The target is a surface-adhesin protein E-like domain-containing protein from Nitrosomonadales.

Target sequence: MKKLLLILILALMNTNAIAEWTAVKWDHEDGGLTLYVDHATIRKENNRVKMLSLTDFEVIEKNETDLFSSRTQNEFDCEGKKMRQLYYALYSGSMGKGKMEHSNSEHLKWMPVKSGSMEEAMWTIACGKKA

Starting minibinder sequence: MIEELRKSIVEIDDDEYEVSLYEEDGKYFLRVVDENGNEVYTISAESGDNKELKKAFKEALKKYKYDKLDGKEKKLIRAIIKLAMMWIYLMR

Here is the predicted structure of the unmutated complex.
């Protein structure tokens, strides 16, 4: 039984108690991670958009010591439908909690956004596109 | 035929490691080199599928005898696995 109230409660978790993260779905997900975006971090400059995302991972085995998350700032080329990673930080816990184990601010290469991918879900949100 | 996809410096307890991800014919390879140029870890996966990645990382933990590693070595192998997962999931 899928309740609209249950969905609304989960959405409210993103407003005040849990740092503004909104869960995102995409067509070709196969498990292993859950994607979130922070709409308040969207920064548009013409055809370029920056946005923070958060990914929770199930690594090798399902236990608390192997759960981790990453916070990533991505930049999107909206007209070119491309994305690149600007910055990431890996955390020892879920949802950006725990210790920051490492980070990197070297920009990665621009990559095309594939149809049905996690990147397309992010690009759609960042660039204000229709699904 | 071999393509370097990602490279990063990872710092564990003030030591730096170069972590490189490359791909050949759908297979992924992760190479970890210390500051002296010594190859510390090499991990390969048959594909980027979730099942194949879990298999590859589980086999790597056995290969490098994770339970017998010291604290820094455990931190390193866990960090590079997490980094590789992030990179591969973002590209597929």
């Amino acid at each position: 039984m899928k309740k609209l109230l249950l969905i609304l409660i989960l959405a409210l978790m993103n407003t005040n108690a849990i740092a503004e993260w909104t869960a995102v779905k995409w067509d070709h997900e196969d498990g292993g991670l859950t994607l979130y975006v922070d709409h308040a971090t969207i920064r548009k400059e013409n055809n370029r958009v920056k946005m923070l995302s958060l990914t929770d991972f199930e690594v090798i085995e399902k236990n608390e010591t192997d759960l981790f998350s990453s916070r990533t700032q991505n930049e999107f080329d909206c007209e070119g439908k491309k994305m690149r990673q600007l910055y990431y930080a890996l955390y020892s816990g879920s949802m950006g909690k725990g210790k920051m184990e490492h980070s990197n601010s070297e920009h990665l290469k621009w990559m095309p956004v594939k149809s049905g991918s996690m990147e397309e879900a992010m690009w759609t949100i960042a660039c204000g596109k229709k699904a | 035929m071999i393509e370097e996809l990602r490279k990063s410096i990872v710092e564990i307890d003030d030591d730096e490691y170069e972590v490189s991800l490359y791909e050949e014919d759908g297979k992924y390879f992760l190479r970890v080199v210390d500051e002296n140029g010594n190859e510390v870890y090499t991990i390969s996966a048959e594909s980027g599928d979730n099942k194949e990645l879990k298999k590859a990382f589980k086999e790597a933990l056995k290969k490098y005898k994770y339970d017998k590693l010291d604290g820094k070595e455990k931190k390193l192998i866990r960090a590079i696995i997490k980094l590789a997962m992030m990179w591969i999931y973002l590209m597929r």

Every structure and every change in binding described here is a computational prediction, not a measurement.

## Trial 1: W87R

W87, in the binder's second helix, only brushes the target's Q85 and L108. Can W87R put a positive charge in place of its large ring?

The variant is a poorer predicted binder, so the starting sequence remains the working design. No reliable pose emerges for it. Tryptophan may support the helix or the interface more than its light contacts suggest.

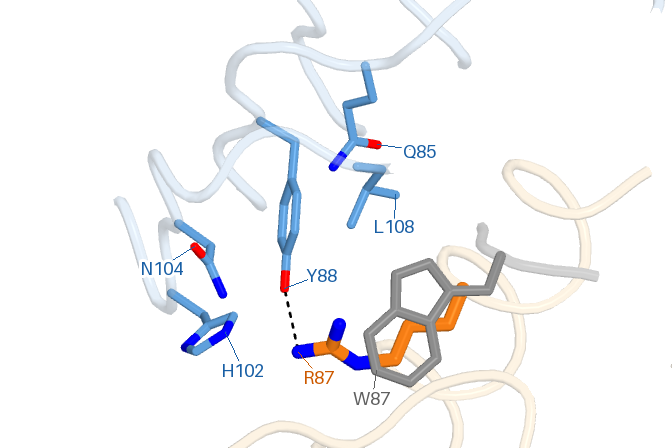
W87R near the target's Q85, Y88 and L108, with the old side chain gray, the new one orange and target residues blue. The close-ups each come from a single predicted structure, whose polar contacts are dashed; a bond that most other predictions lack is treated as absent in the text.

## Trial 2: I9Y

What does I9Y do on the binder's first strand, where isoleucine just reaches the target's N104?

The predicted effect is neutral, and the edit is not kept. Tyrosine grazes the target's H102 instead. One marginal contact replaces another, which suggests that this side chain contributes little to the interface.

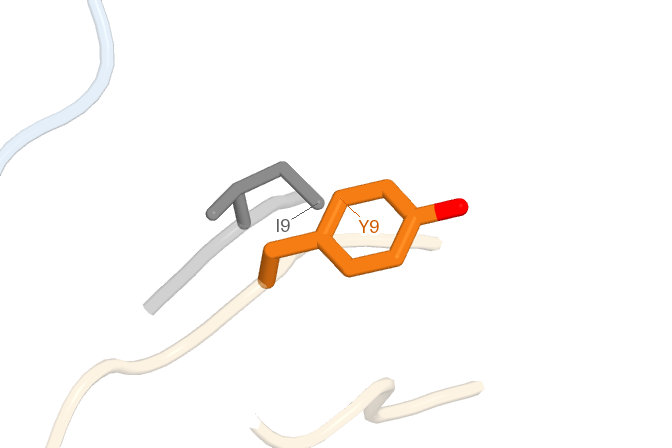
Close-up of I9Y, with no target residue near enough to be drawn.

## Trial 3: S8M

Next door, the binder's S8 hydrogen bonds to the target's Y88 and N104. How does S8M, trading a small hydroxyl for a long nonpolar side chain, compare?

Its predicted effect is negative, and serine stays. The variant cannot be placed on the target with confidence. Methionine cannot reproduce the hydroxyl's hydrogen bonds and needs more room, and either could account for the loss.

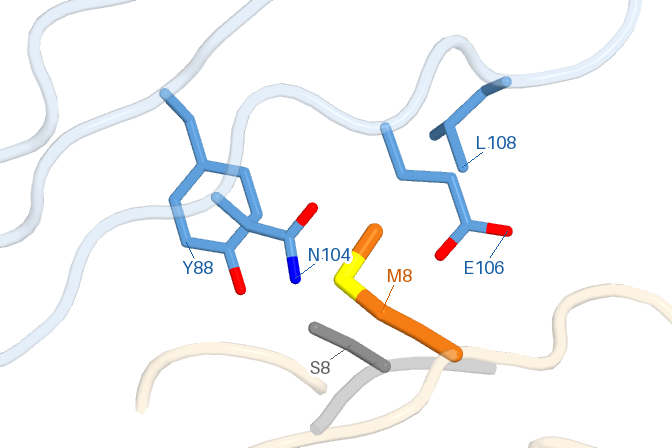
S8M beside the target's Y88, N104, E106 and L108.

## Trial 4: M85K

M85, in the binder's second helix, rests against the target's F68. What happens when M85K brings a charge to this aromatic neighbor?

The result is a better predicted binder, and it becomes the working design. Lysine makes only light contact with the target's F57, so the contacts do not explain the gain. One possibility is that the site is partly exposed and suits a flexible chain with a polar tip.

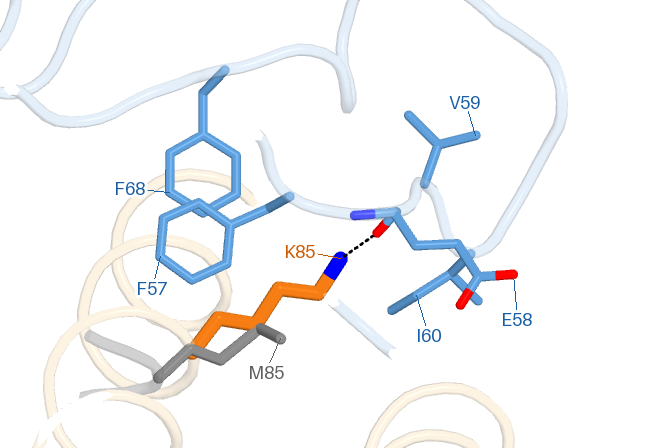
M85K among the target's F57, E58, I60 and F68.

## Trial 5: L83F

In the working design, the binder's L83, also in the second helix, lightly touches the target's Y88 and L90. How does the larger, aromatic side chain of L83F fare there?

The predicted effect is strongly negative, and the edit is dropped. With no dependable pose, the cause is uncertain, but a rigid ring may not fit where leucine does. A light contact need not mean that there is space to fill.

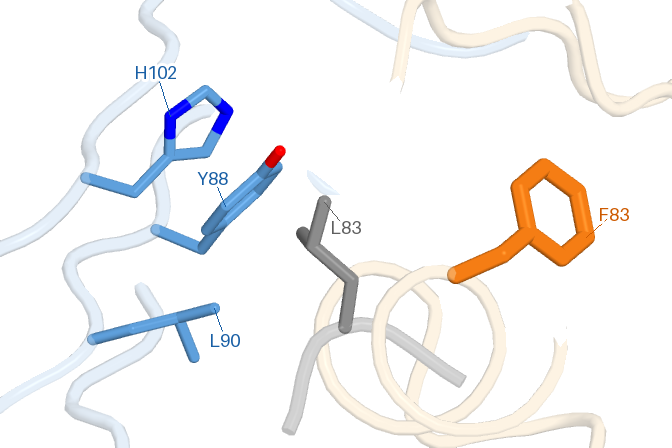
L83F facing the target's Y88, L90 and H102.

## Trial 6: K85L

The binder's K85 merely skims the target's F57. What if K85L makes this position nonpolar again?

That gives a poorer predicted binder, so lysine stays. Leucine does settle against the target's I60 and F68, but the binder's M86 loses contact with the target's L90. Both methionine and leucine now trail lysine, suggesting that a polar tip matters more here than nonpolar contact alone.

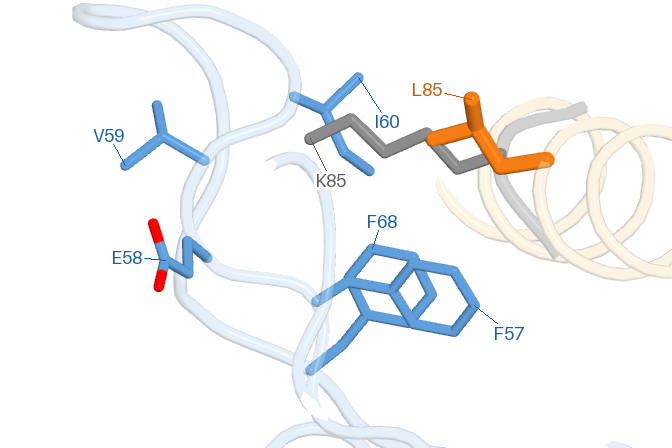
K85L with the target's F57, E58, I60 and F68.

## Trial 7: L83N

Return to the binder's L83 and its slight contact with the target's Y88 and L90. What comes of L83N, which is similar in size but polar?

The predicted effect is negative, and leucine is retained. Asparagine hydrogen bonds to the target's Y88, while the binder's R6 and K58 gain contact with the target's L108 and E61, respectively. These additions do not explain the decline. Perhaps the new bond fails to repay the cost of taking an amide out of water.

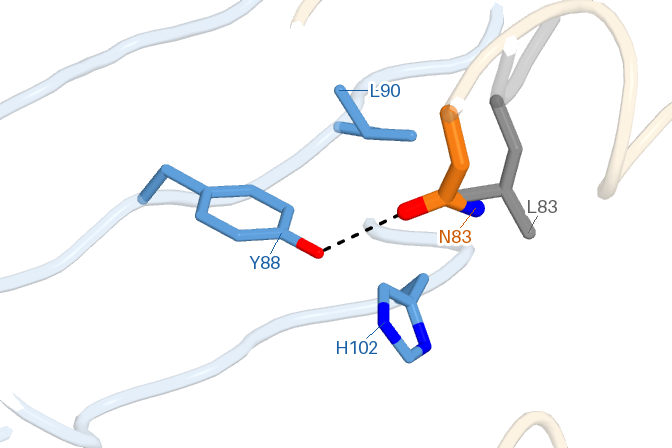
L83N next to the target's Y88, L90 and H102.

## Trial 8: L83V

L83V keeps this binder position nonpolar but shortens it. Does it matter, when leucine only grazes the target's Y88 and L90?

This variant is a poorer predicted binder and is set aside. Valine sits against the target's Y88 with no contact to L90. Its shorter reach, or its weaker preference for helices, may be a handicap in this version of the interface.

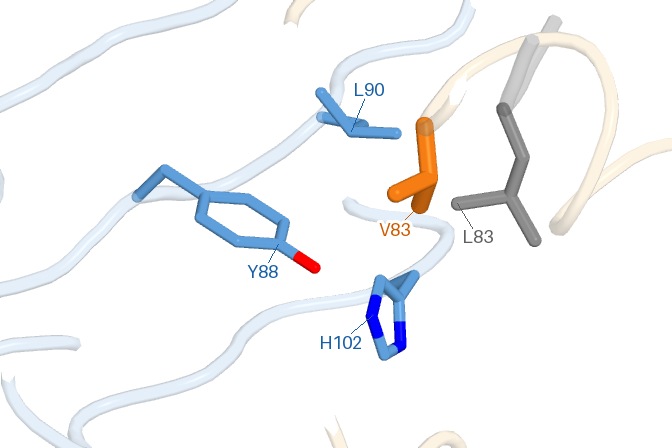
L83V opposite the target's Y88, L90 and H102.

## Trial 9: N50L

N50, in the binder's first helix, lies lightly against the target's loop of D30, G31 and G32. What does N50L change by removing the amide?

It makes a far poorer predicted binder, and asparagine stays. The modelled pose is too uncertain to read. An aspartate and two glycines offer mostly charge and backbone groups, so a leucine would probably find little nonpolar surface there and could block polar partners.

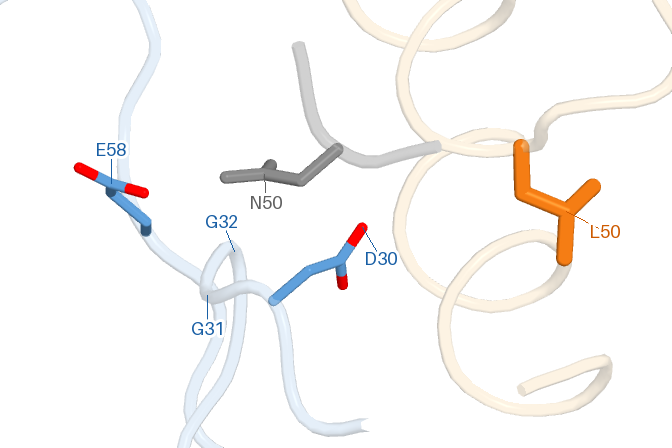
N50L near the target's D30, G31, G32 and E58, with the variant laid onto the earlier design's pose.

## Trial 10: R6Q

On the binder's first strand, R6 makes glancing contact with the target's L108. What follows from R6Q, which is shorter and uncharged?

The predicted effect is positive, and Q6 joins K85 in the working design. Glutamine lies more fully against the target's L108. Elsewhere, the binder's S8 gains a hydrogen bond to the target's H102, and the binder's K54 and Y66 meet the target's I60 and N63, respectively. A neutral side chain may sit more easily beside leucine, letting the whole binder settle differently.

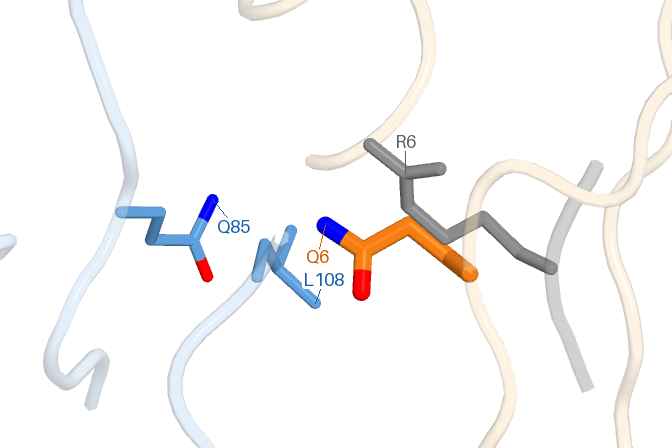
R6Q with the target's Q85 and L108.

## Trial 11: K54R

The binder's K54, in the first helix, now leans on the target's I60. K54R keeps the charge and broadens the tip, so are the two residues interchangeable?

Arginine yields a poorer predicted binder and is not carried forward. It still meets the target's I60, but the binder's Q6 loses the target's L108 and the binder's Y66 loses the target's N63. The bulkier tip may shift the binder enough to loosen contacts elsewhere.

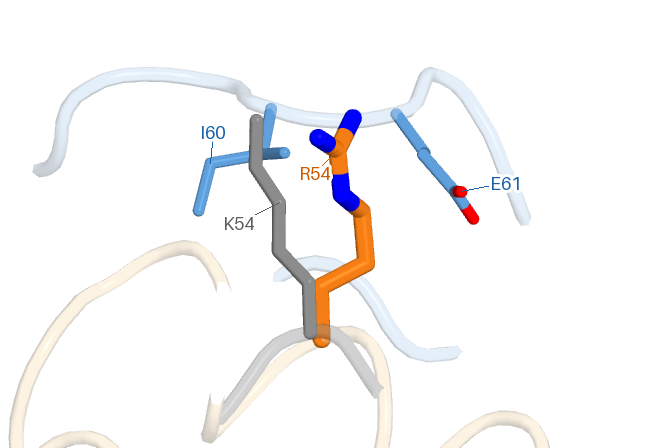
K54R near the target's I60 and E61, with the old binder laid onto the new pose.

## Trial 12: M86H

M86, in the binder's second helix, nestles against F57, Y88 and L90 on the target's strands. What does M86H do by putting a polar ring among them?

The predicted effect is strongly positive, and H86 enters the working design. Histidine hydrogen bonds to the target's S70 and Q85 while lying against S70, Y88 and L90. It probably suits this mixed surface because it offers both a flat face and polar nitrogens.

Other contacts shift as well. The binder's K54 forms a salt bridge with the target's E58, and the binder's R78 meets the target's T65. The binder's K82 exchanges a salt bridge with the target's D66 for a hydrogen bond to the T65 backbone, and the binder's Y66 leaves the target's N63.

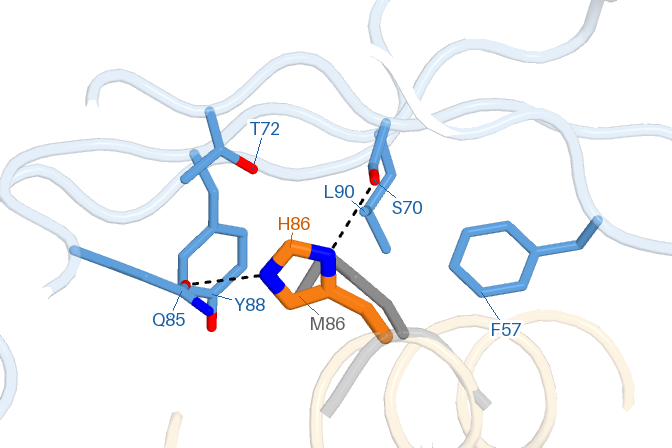
M86H among the target's F57, S70, Q85, Y88 and L90.

## Trial 13: L61Q

L61, in the binder's first helix, has no lasting contact with the target. What difference can L61Q make?

It produces a poorer predicted binder, so leucine remains. Glutamine just reaches the target's E64, and the binder's K58 gains a salt bridge with the target's E61. However, the binder's R78 and K82 both lose their hold on the target's T65. Leucine may help position the helices without touching the target itself.

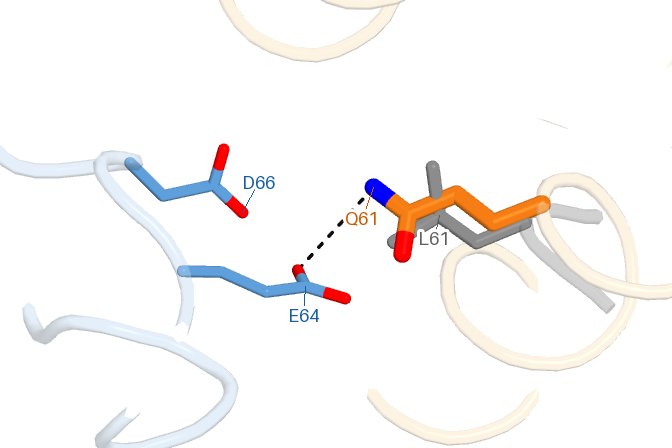
L61Q near the target's E64 and D66.

## Trial 14: K54R

The binder's K54 now has a different partner, forming a salt bridge with the target's E58. How does K54R fare in this setting?

Again the predicted effect is negative, and lysine is kept. Arginine does not take over the bridge and only brushes the target's I60. Having fallen short in both settings, it suggests that the side chain's shape matters here as well as its charge.

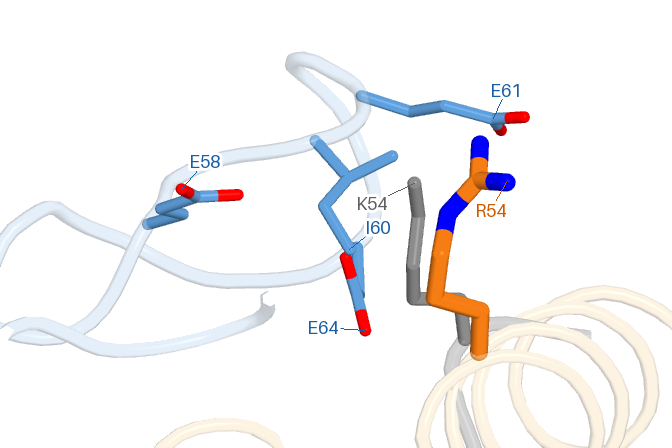
K54R with the target's E58, I60, E61 and E64.

## Trial 15: A79L

A79, in the binder's second helix, makes no consistent contact with the target. What does the longer reach of A79L bring?

Predicted binding is essentially unchanged, and alanine stays. Leucine skims the target's L90, E101 and H102, and the binder's K58 gains contact and a salt bridge with the target's E61. Meanwhile, the binder's K82 loses the target's D66 and the T65 backbone. The gains and losses may simply cancel.

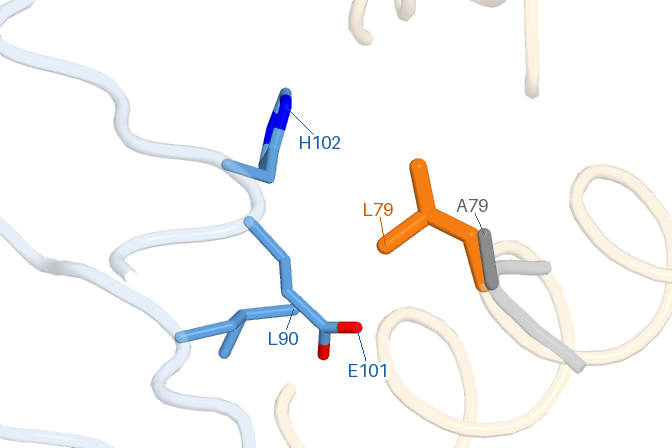
A79L facing the target's L90, E101 and H102.

## Trial 16: R92N

The binder ends in a loop residue, R92, that forms a salt bridge with the target's D30. What is the effect of R92N at the very tip of the chain?

The variant is a much poorer predicted binder and is discarded. Asparagine only grazes the target's S117 and E119. The binder's K58 and K82 gain salt bridges to the target's E61 and D66, respectively, but the binder's R78 and K82 let go of the target's T65. The pairing with D30 appears to be an anchor that bridges elsewhere do not replace.

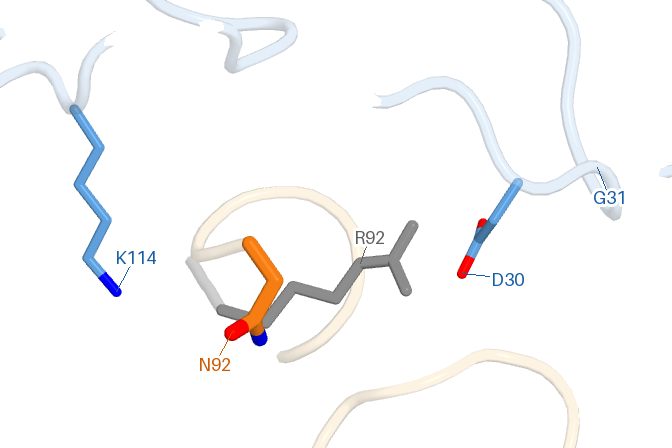
R92N near the target's D30, G31 and K114.

## Trial 17: L83V

With Q6 and H86 in place, the binder's L83 sits snugly against the target's Y88 and L90. What does L83V do now?

This time the predicted effect is neutral, and the working design keeps leucine. Valine rests on the target's H102 instead. The binder's S8 loses its hydrogen bond to that histidine, and the binder's F57 and K85 lose the target's I60. The contacts do not show why this costs so little, but comparison with trial 8 shows that an edit's predicted effect can depend on the rest of the design.

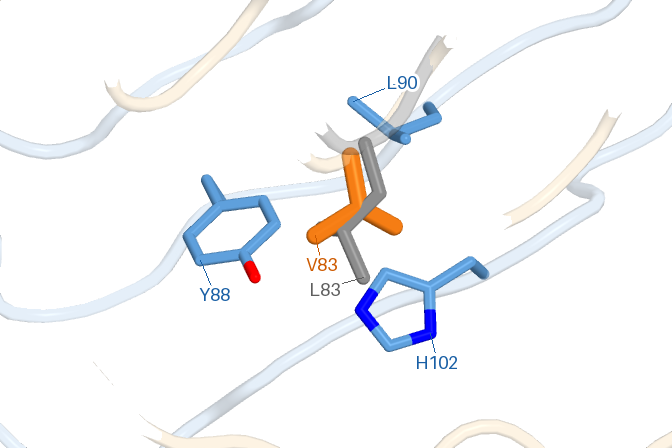
L83V beside the target's Y88, L90 and H102.

## Trial 18: L5D

L5, on the binder's first strand, has no stable contact with the target. What happens when L5D places a negative charge there?

A poorer predicted binder results, and the edit is left behind. Aspartate only just reaches the target's K109. The binder's K58, L90 and M91 gain contacts with the target's E61, Q85 and M111, respectively. Yet the binder's K54, F57 and K82 lose their respective links to the target's E58, I60 and T65 backbone. Aspartate is poorly suited to strands and may disturb how the binder presents its interface.

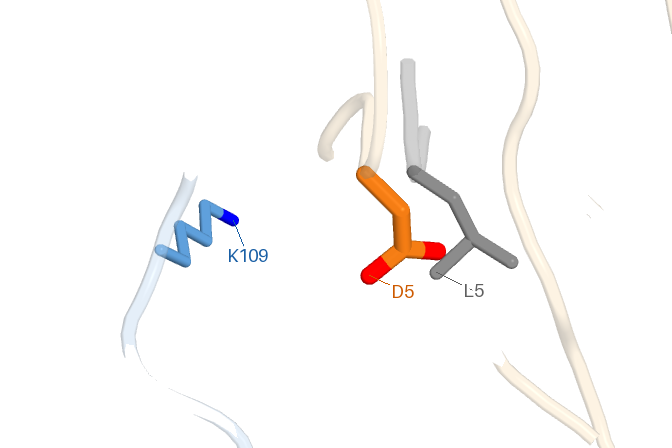
L5D near the target's K109.

## Trial 19: L90A

Late in the second helix, the binder's L90 presses against the target's M118. What does trimming it with L90A do?

The predicted effect is negative, so leucine stays. Alanine makes only faint contact with the target's Q85, M118 and E119. The binder's R78 also loses the target's T65, and the binder's K82 loses both D66 and the T65 backbone. Leucine's bulk probably seats this end of the helix, steadying contacts farther along it.

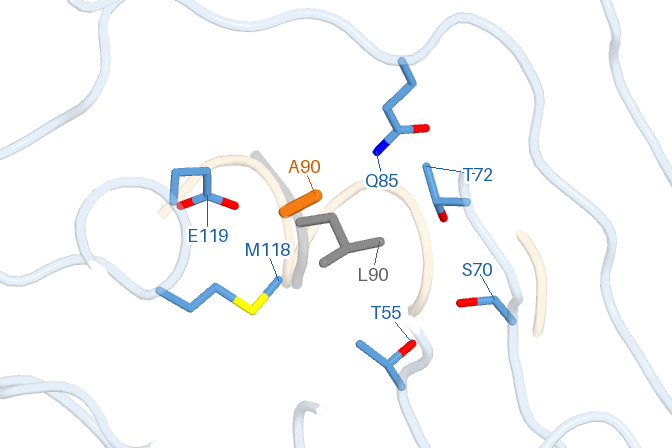
L90A with the target's Q85, M118 and E119.

## What the target wants from a binder

The best design overall is the one from trial 12, carrying R6Q, M85K and M86H. It is a far better predicted binder than the start, and its interface is modelled with confidence.

Final sequence: MIEELQKSIVEIDDDEYEVSLYEEDGKYFLRVVDENGNEVYTISAESGDNKELKKAFKEALKKYKYDKLDGKEKKLIRAIIKLAKHWIYLMR

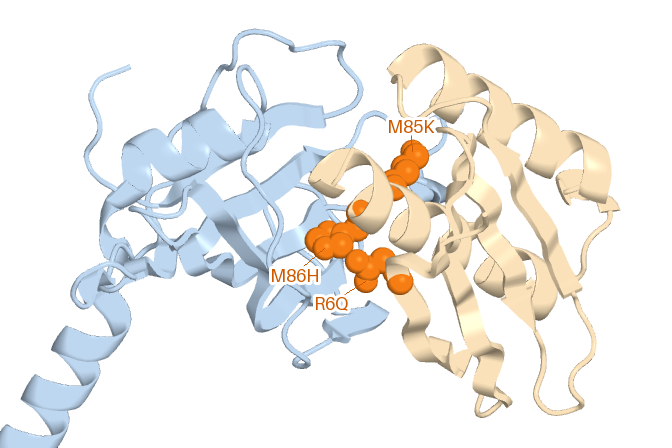
The whole final complex, with the target pale blue, the binder pale orange and the side chains that differ from the start as orange spheres.

The predictions favor an interface built on the binder's second helix, with side chains that combine close fit and polar bonding. Histidine at 86 lies against the target's Y88 and L90 and bonds to S70 and Q85. Lysine at 85, in the final model, stretches along the target's F57, I60 and F68 and bonds to the E58 backbone. Around these, the predictions favor leucine at 83 against the target's Y88 and L90, leucine at 90 against M118, and tryptophan at 87, which ends up hydrogen bonded to Y88. The binder's Y89 and K82 also contribute contacts, though neither was varied.

Toward the edges, the predictions favor specific polar partners: the binder's R92 and N50 for the target's D30, K54 for E58, and S8 for H102. They also prefer neutral glutamine to arginine at binder position 6, although its contact with the target's L108 is not evident in the final model.

They disfavor nonpolar replacements at binder positions 8, 50 and 85, phenylalanine or asparagine at 83, arginine at 54 or 87, and shortening L90 or R92. They also warn against making L5 or L61 polar, even though neither holds the target directly. Several poorer predicted binders gain a hydrogen bond or salt bridge, so a new contact has to be weighed against what shifts across the rest of the interface.